The target is a GNAT family N-acetyltransferase.

Target sequence: MKVRHAIAEEAPALWEVRNQAIRHGCRESYAAEVLQAWTPDNMPEGYRHAVRDNPFFVVDDGLGKPVASGYLDIKAGSVEAIFTLPTWEGKGCASMIMAAIIGEAKQRKFRHITLDATPNAAGFYLRLGFTSIGEKRWHSKMANADLRCESMILSLD

Starting minibinder sequence: FFDDDEEAYRYRERAAELLNRAYEIADKNPELKRLVKELASGGREGRRWMPKFLITMIRKYVDVELTDEELKEIIRRELKRLVEEKRRRSR

Modelled complex:
């Protein structure tokens, strides 16, 4: 189990990883109707652009099938799309991806990185050394709902 | 991870822009550069002070239009305050 870069052609598979991870991992954070709306089968083309244009990391099952993902958005200086398939939870996938993202951010001389954590994930980021900026609510057009989150920052100095 | 929310993304962009401006100003000013280094230094507990500066800047100023001179004065004030507090707690 090793971290690698994604390629843009993998975006549909990574979208499915996202959808399964949200449906399962956020099941106690948001209503079922919200989760269903937030995980449409049709991938927006912006997701392919994110894979193409950013350091986008994947853990695969050893046979090339992605089981976890996450990326550093180099324009915003932010951690995005950290997702792990339900059957691969608890195996260190997210930690490996976060280590790759932090390493990439340091190599690129970022002085900090930020993220918005779902309620179920905030504890994971606190253990990695992120600090809370505060609670936020963002309207998701896809979910047609306001999503509560913890806005967080990590200093890289 | 709100990868589909343009408003959340733009907020992170504005925060990054503010902090990058702050770093650029501090790096060009020897006094401010020394204060940043001191605030970011030390062991695990000492390094926790730098996030306090970053969070203060975001919470108070991310939505405020500031000239570079106004931002420089804010950075000086906030860094001095935090460095002095850090020094007192380490005595």
């Amino acid at each position: 189990m090793k971290v690698r870069h994604a390629i843009a052609e993998e975006a549909p598979a990574l979208w499915e990883v996202r959808n399964q991870a949200i449906r399962h991992g956020c099941r106690e954070s948001y209503a079922a109707e919200v989760l269903q709306a937030w995980t449409p089968d049709n991938m927006p083309e912006g997701y392919r652009h994110a894979v193409r244009d950013n350091p986008f990391f994947v853990v695969d099952d050893g046979l090339g099938k992605p089981v976890a993902s996450g990326y550093l958005d180099i324009k915003a200086g932010s951690v995005e799309a950290i997702f792990t398939l339900p059957t691969w939870e608890g195996k260190g996938c997210a930690s490996m991806i976060m280590a790759a993202i932090i390493g990439e951010a340091k190599q690129r001389k970022f002085r900090h990185i930020t993220l918005d954590a779902t309620p179920n994930a905030a504890g994971f980021y606190l253990r990695l050394g992120f600090t809370s900026i505060g609670e936020k609510r963002w309207h998701s057009k896809m979910a047609n709902a306001d999503l509560r989150c913890e806005s967080m920052i990590l200093s890289l100095d | 991870f709100f990868d589909d929310d343009e408003e959340a993304y733009r907020y992170r962009e504005r925060a990054a822009e503010l902090l990058n401006r702050a770093y650029e100003i501090a790096d060009k000013n020897p006094e401010l550069k020394r204060l940043v280094k001191e605030l970011a230094s030390g062991g695990r507990e000492g390094r926790r002070w730098m996030p306090k500066f970053l969070i203060t800047m975001i919470r108070k100023y991310v939505d405020v239009e500031l000239t570079d001179e106004e931002l420089k004065e804010i950075i000086r004030r906030e860094l001095k305050r935090l460095v002095e507090e850090k020094r007192r707690r380490s005595r």

Nothing here has been measured: every structure and every effect on binding is a computed prediction.

We begin with Asp3Asn, in the binder's N-terminal loop, where the aspartate forms a salt bridge with target Arg18. The substitution is predicted to be neutral. The uncharged asparagine gives up the salt bridge and only grazes target Glu80, while binder Asp4 loses its hydrogen bond to target Ser140. The ion pair may be worth little overall, as often happens when water competes for both charges. The starting sequence remains the working design.

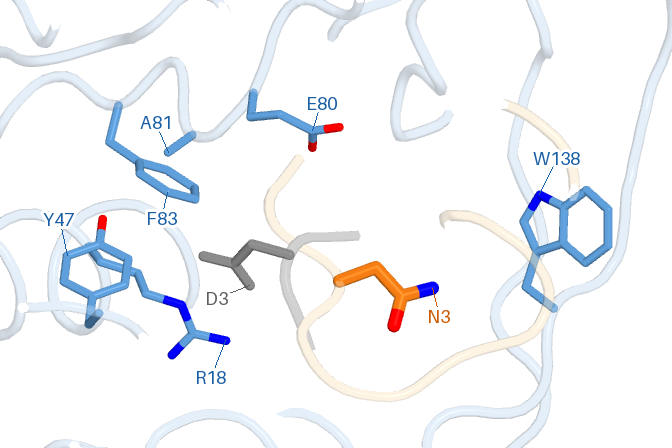
Asp3Asn, with the old side chain in gray, the new one in orange, and target residues including Arg18 and Glu80 in blue. In every panel, a dashed line is a polar contact in that particular model; some don't hold up in repeat predictions, and the text doesn't count them.

Pro51Asn replaces a proline in binder helix 3 that rests against target Ser155. Predicted affinity increases, and this becomes the working design. The asparagine hydrogen bonds to the backbone of target Gly129 and Ser155, and also to target Thr131, against which it lies. A proline side chain can neither donate nor accept a hydrogen bond, whereas an amide does both, so the gain probably comes from satisfying these polar groups.

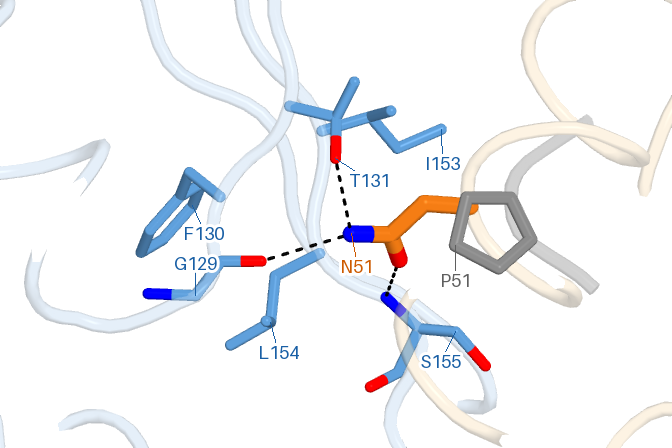
Pro51Asn, shown with target Gly129, Thr131 and Ser155.

One turn along the same helix, Leu54Ala shortens a side chain that touches target His112, Ile153 and Ser155. This design scores far below the working design, so leucine stays. Alanine scarcely reaches Ile153 and Ser155, and binder Tyr23 also loses contact with target His112. A methyl group seems too small to span the distance between this helix and the target's strands.

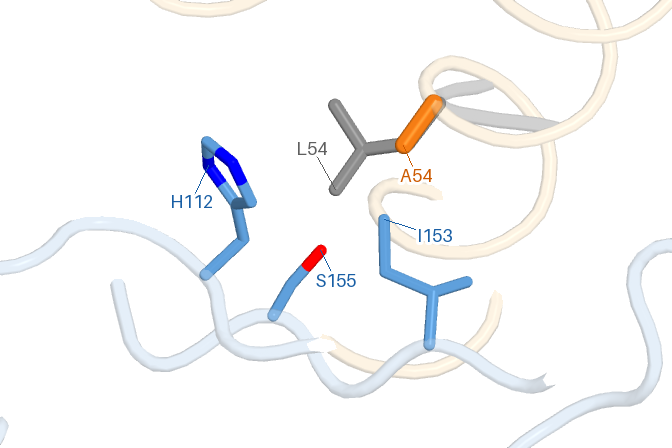
Leu54Ala beside target His112, Ile153 and Ser155.

Arg47Asp reverses the charge of a helix 3 residue that leans on target Leu154. The substitution is expected to hurt badly and is not kept. The prediction does not settle on a reliable placement, so there are no new contacts to interpret. Aspartate is much shorter than arginine as well as oppositely charged, and either difference could matter.

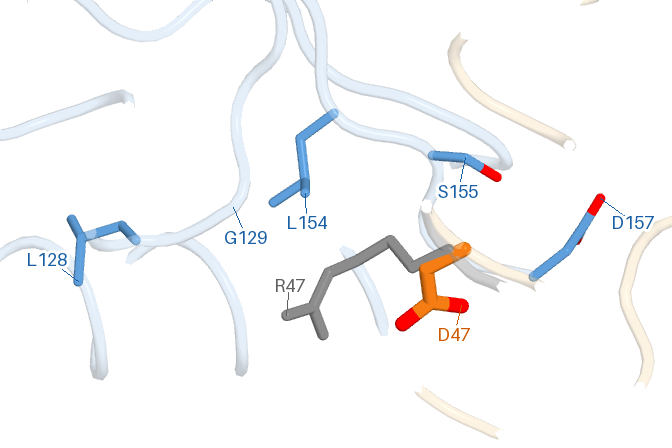
Arg47Asp, with target Leu154, Ser155 and Asp157 among the residues drawn.

In binder helix 1, Glu13Val changes a residue that has no consistent contact with the target. The design scores above the working design and takes its place. Valine sits against target Ala76, and nearby binder Tyr9 gains a hydrogen bond to target Asp73, although binder Tyr23 parts from target His112. A compact nonpolar side chain plausibly suits the methyl group of Ala76 better than a carboxylate, which prefers to stay in water.

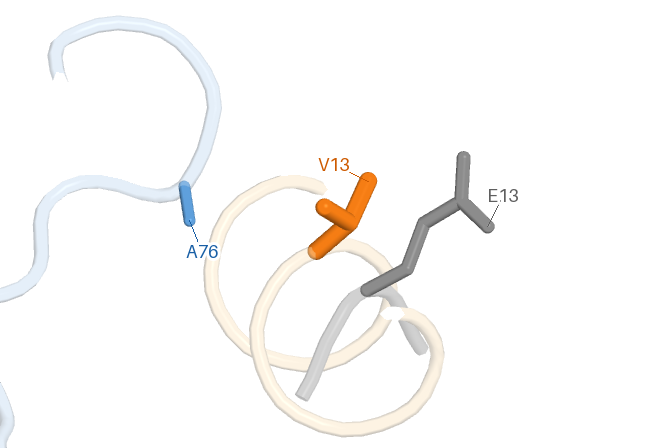
Glu13Val next to target Ala76.

Phe1Met alters the binder's first residue, whose ring contacts target Trp38 and Thr118 in the working design. Predicted affinity decreases sharply, and phenylalanine is retained. No dependable bound arrangement emerges for the variant, so contacts cannot explain the drop. One possibility is that the flexible, unbranched methionine holds the end of the chain in place less well than a stiffer side chain does.

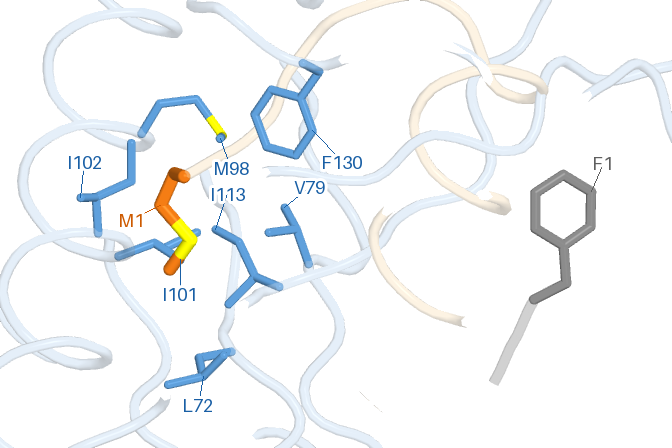
Phe1Met, with the variant laid onto the earlier design's pose and target residues including Leu72, Val79 and Ile113 drawn.

Ala16Asn puts an amide in helix 1 where alanine only brushes target Ala76 and His112. This substitution is predicted to be beneficial and joins the working design. Asparagine lies against Ala76 and hydrogen bonds to both His112 and the backbone of target Lys75. Binder Val13 now reaches Lys75 as well. The likely advantage is that the longer, polar side chain links a target loop to a target strand, using partners that a methyl group cannot engage.

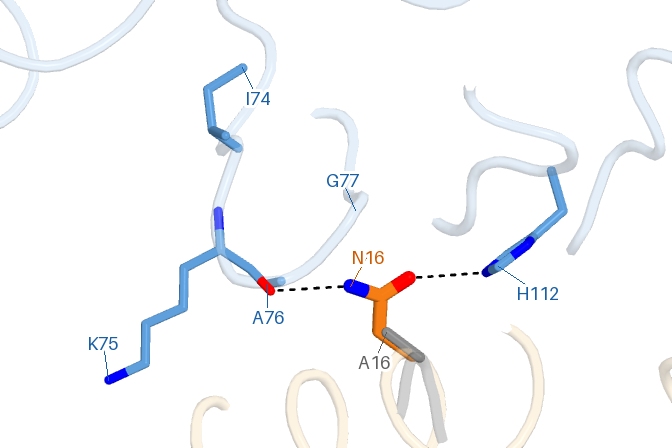
Ala16Asn among target Lys75, Ala76 and His112.

Back at the N terminus, Phe1His exchanges one aromatic ring for a smaller, more polar one. In the current working design, the phenylalanine touches target Phe83 and Thr118. Predicted affinity is essentially unchanged, and the substitution is not adopted. Histidine instead meets target Trp138 and Glu80, hydrogen bonding to the latter. The loop rearranges around it: binder Phe2 picks up target Trp15, Pro44 and Gly46, while binder Asp3 and Asp4 let go of target Arg18 and Ser140, respectively. These gains and losses may roughly cancel.

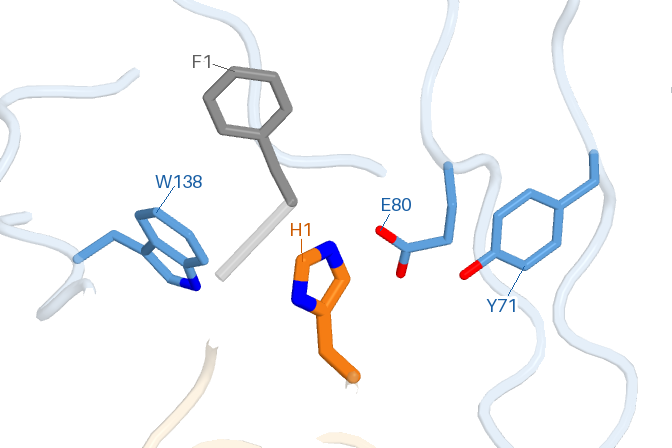
Phe1His, with the old binder laid onto the new pose, near target Tyr71, Glu80 and Trp138.

Phe1Ile places a branched aliphatic side chain where that same ring meets target Phe83 and Thr118. The design scores level with the working design, which keeps its phenylalanine. Isoleucine reaches the same target residues, so an aromatic ring appears unnecessary. Phenylalanine, histidine and isoleucine are all less flexible than methionine, which suggests that shape or stiffness matters more here than hydrophobicity alone.

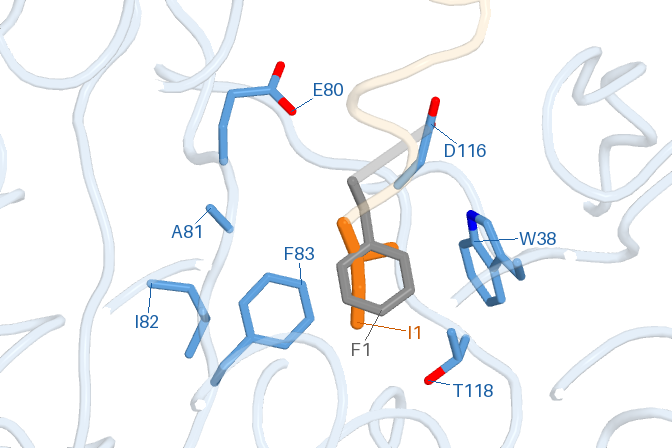
Phe1Ile, with target residues including Trp38, Phe83 and Thr118.

Tyr11Leu removes a helix 1 ring that lies along target Lys136 and Trp138. It is expected neither to help nor to hurt, and tyrosine stays. Leucine makes no lasting contact with the target, while small shifts elsewhere include a new hydrogen bond from binder Asp4 to the backbone of target Lys141. Either the tyrosine contributes little or those shifts make up for it. A residue can be part of a modelled interface without being essential to it.

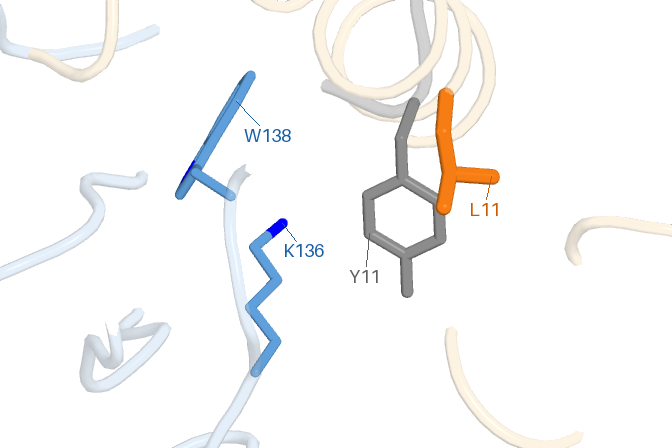
Tyr11Leu alongside target Lys136 and Trp138.

With Arg47Trp, a large aromatic group replaces the arginine that rests on target Leu154. The substitution is predicted to be strongly deleterious and is set aside. Tryptophan still touches Leu154 and adds target Gly129, but binder Tyr23 loses a hydrogen bond to target Asp157. These changes hardly account for so large an effect. Since aspartate also fares poorly here, the position may need arginine's positive charge or its long, flexible reach.

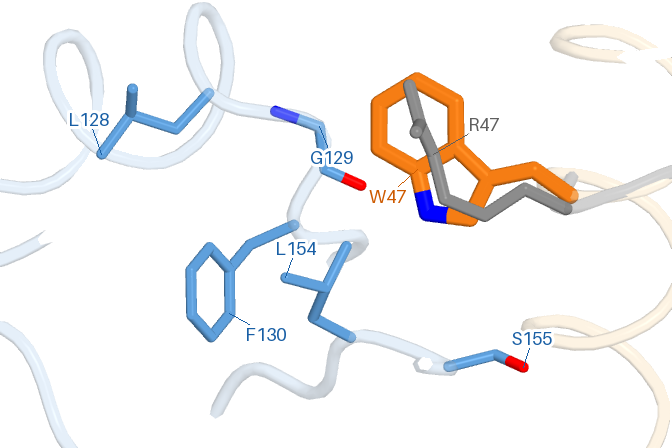
Arg47Trp, shown with target Gly129, Leu154 and their neighbors.

Tyr11Phe takes only the hydroxyl off the ring that contacts target Lys136 and Trp138. Predicted affinity holds steady, and the working design is left as it is. Phenylalanine stays against Trp138 but no longer engages Lys136. In agreement with the leucine variant, neither the hydroxyl nor the lysine contact seems to count for much.

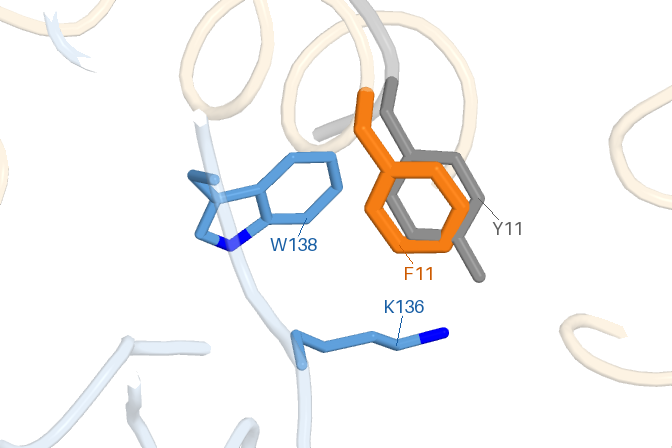
Tyr11Phe with target Lys136 and Trp138.

Ile55Ala trims a helix 3 side chain that touches target Thr131, Ile133 and Ile153. The substitution is expected to help, and it is carried into the working design. Alanine keeps only the contact with Ile133. Binder Ile58 now meets that residue too, while binder Arg59 loses both its contact with Ile133 and its hydrogen bond to that residue's backbone. The contacts alone do not explain the gain. Perhaps the smaller side chain lets the helix settle more comfortably, and alanine also favors helical structure more than a beta-branched residue does.

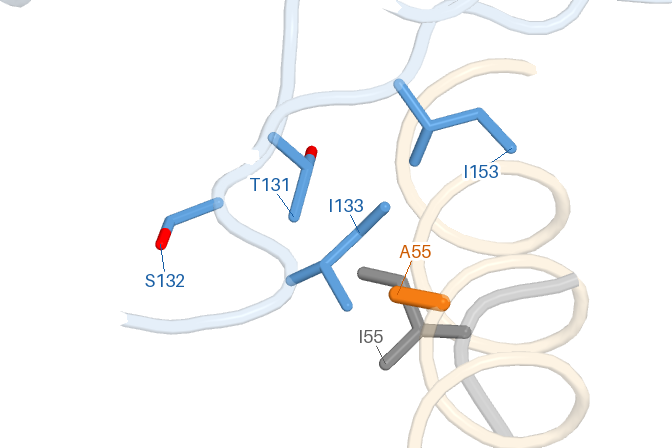
Ile55Ala facing target Thr131, Ser132, Ile133 and Ile153.

Tyr11Trp enlarges the ring that sits against target Lys136 and Trp138. This design scores about the same as the working design and does not replace it. Tryptophan keeps both contacts and extends to target Ser151. Binder Tyr23 and Arg59 also regain their hydrogen bonds, to target Asp157 and the backbone of target Ile133. With leucine, phenylalanine and tryptophan all comparable to tyrosine, the amount of surface covered at this position appears to matter little.

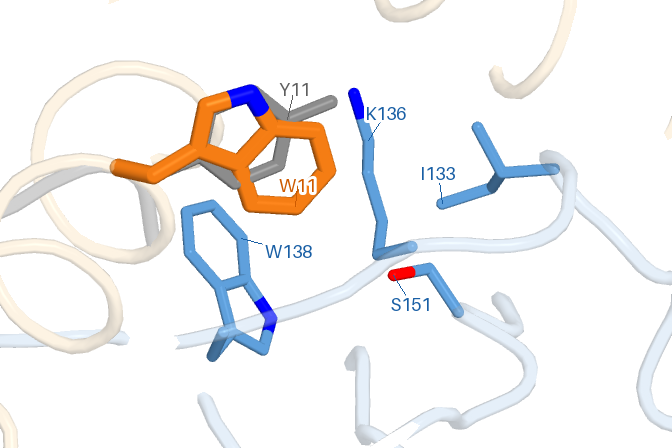
Tyr11Trp near target Ile133, Lys136, Trp138 and Ser151.

Asn51Phe puts a nonpolar ring in place of the amide that hydrogen bonds to target Thr131 and the backbone of target Gly129 and Ser155. There is a large decrease in predicted affinity, so asparagine remains. Phenylalanine presses against target Thr131, Leu154 and Ser155, but its side chain cannot make the hydrogen bonds, and binder Leu54 loses touch with Ser155. Taken together with the original proline, this suggests that the site rewards matched polar groups more than nonpolar coverage.

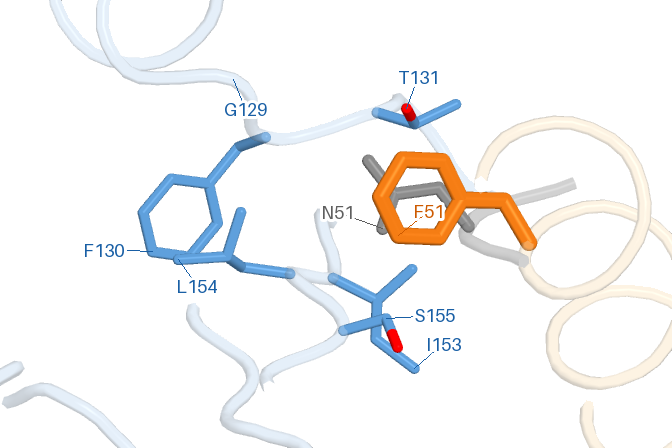
Asn51Phe, with target residues including Gly129, Thr131, Leu154 and Ser155.

Leu54Tyr introduces an aromatic side chain where leucine currently contacts target Ile153 and Ser155. The predicted effect is neutral, and leucine is kept. Tyrosine preserves both contacts and also reaches target His112, as does binder Tyr23, while a backbone hydrogen bond between binder Phe1 and target Asp116 disappears. Set beside the alanine result, this implies that the position needs enough bulk to reach the target's strands but accepts more than one shape.

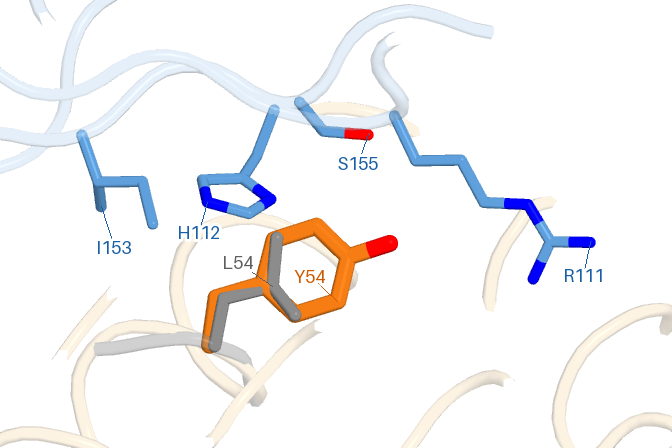
Leu54Tyr beside target Arg111, His112, Ile153 and Ser155.

Ser90Arg adds a positive charge near the end of binder helix 4, where serine has no regular partner on the target. Predicted affinity is about the same, and serine stays. Arginine finds no stable partner either, presumably because the position lies too far from the interface.

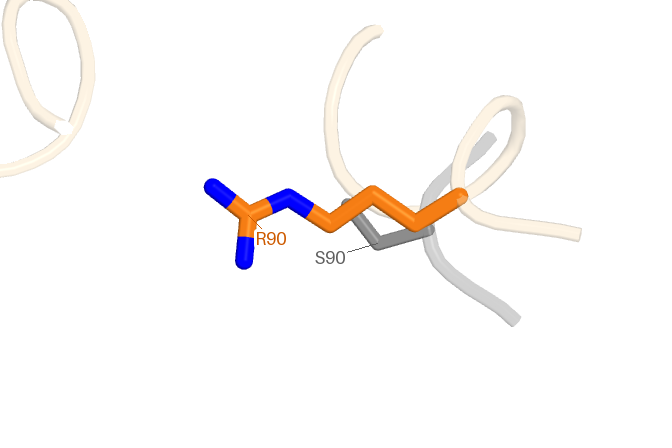
Ser90Arg, with no target residue close enough to be drawn.

The best design overall combines Glu13Val, Ala16Asn, Pro51Asn and Ile55Ala. It scores far above the starting design, and its interface is predicted with confidence.

Final sequence: FFDDDEEAYRYRVRANELLNRAYEIADKNPELKRLVKELASGGREGRRWMNKFLATMIRKYVDVELTDEELKEIIRRELKRLVEEKRRRSR

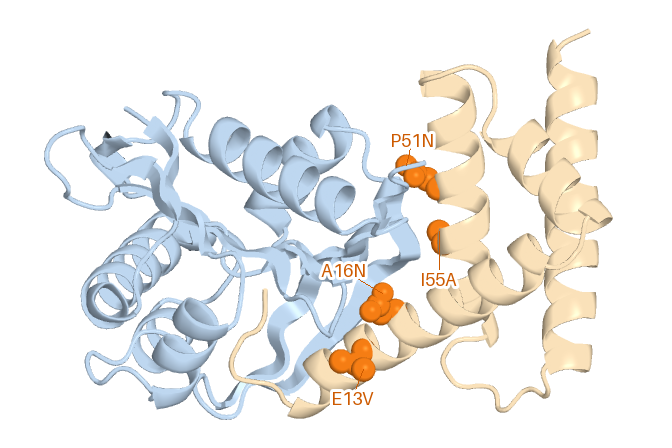
The whole final complex, with the target in pale blue, the binder in pale orange, and the side chains that differ from the start as orange spheres.

Against this target, the predictions favor a binder that pairs well-placed amides with nonpolar side chains of suitable size. Asparagine is preferred at binder position 16, to link the backbone of target Lys75 with target His112, and at position 51, to engage target Thr131 and the nearby backbone. Valine at binder position 13 suits the target loop around Ala76. Along binder helix 3, the predictions favor arginine at 47, a substantial side chain such as leucine or tyrosine at 54, and the small alanine at 55. Binder position 1 accepts phenylalanine, isoleucine or histidine, while positions 3, 11 and 90 are indifferent to the substitutions tried.

The modelled interface also rests on binder Phe2, which nestles among target Trp38, Trp138 and Leu147, and on salt bridges from binder Arg12 to target Glu80 and Asp116 and from binder Asp27 to target Arg111. These binder positions are never varied, so their individual importance is untested. In the binder, the predictions argue against methionine at 1, aspartate or tryptophan at 47, a nonpolar ring such as phenylalanine at 51, and a side chain as short as alanine at 54.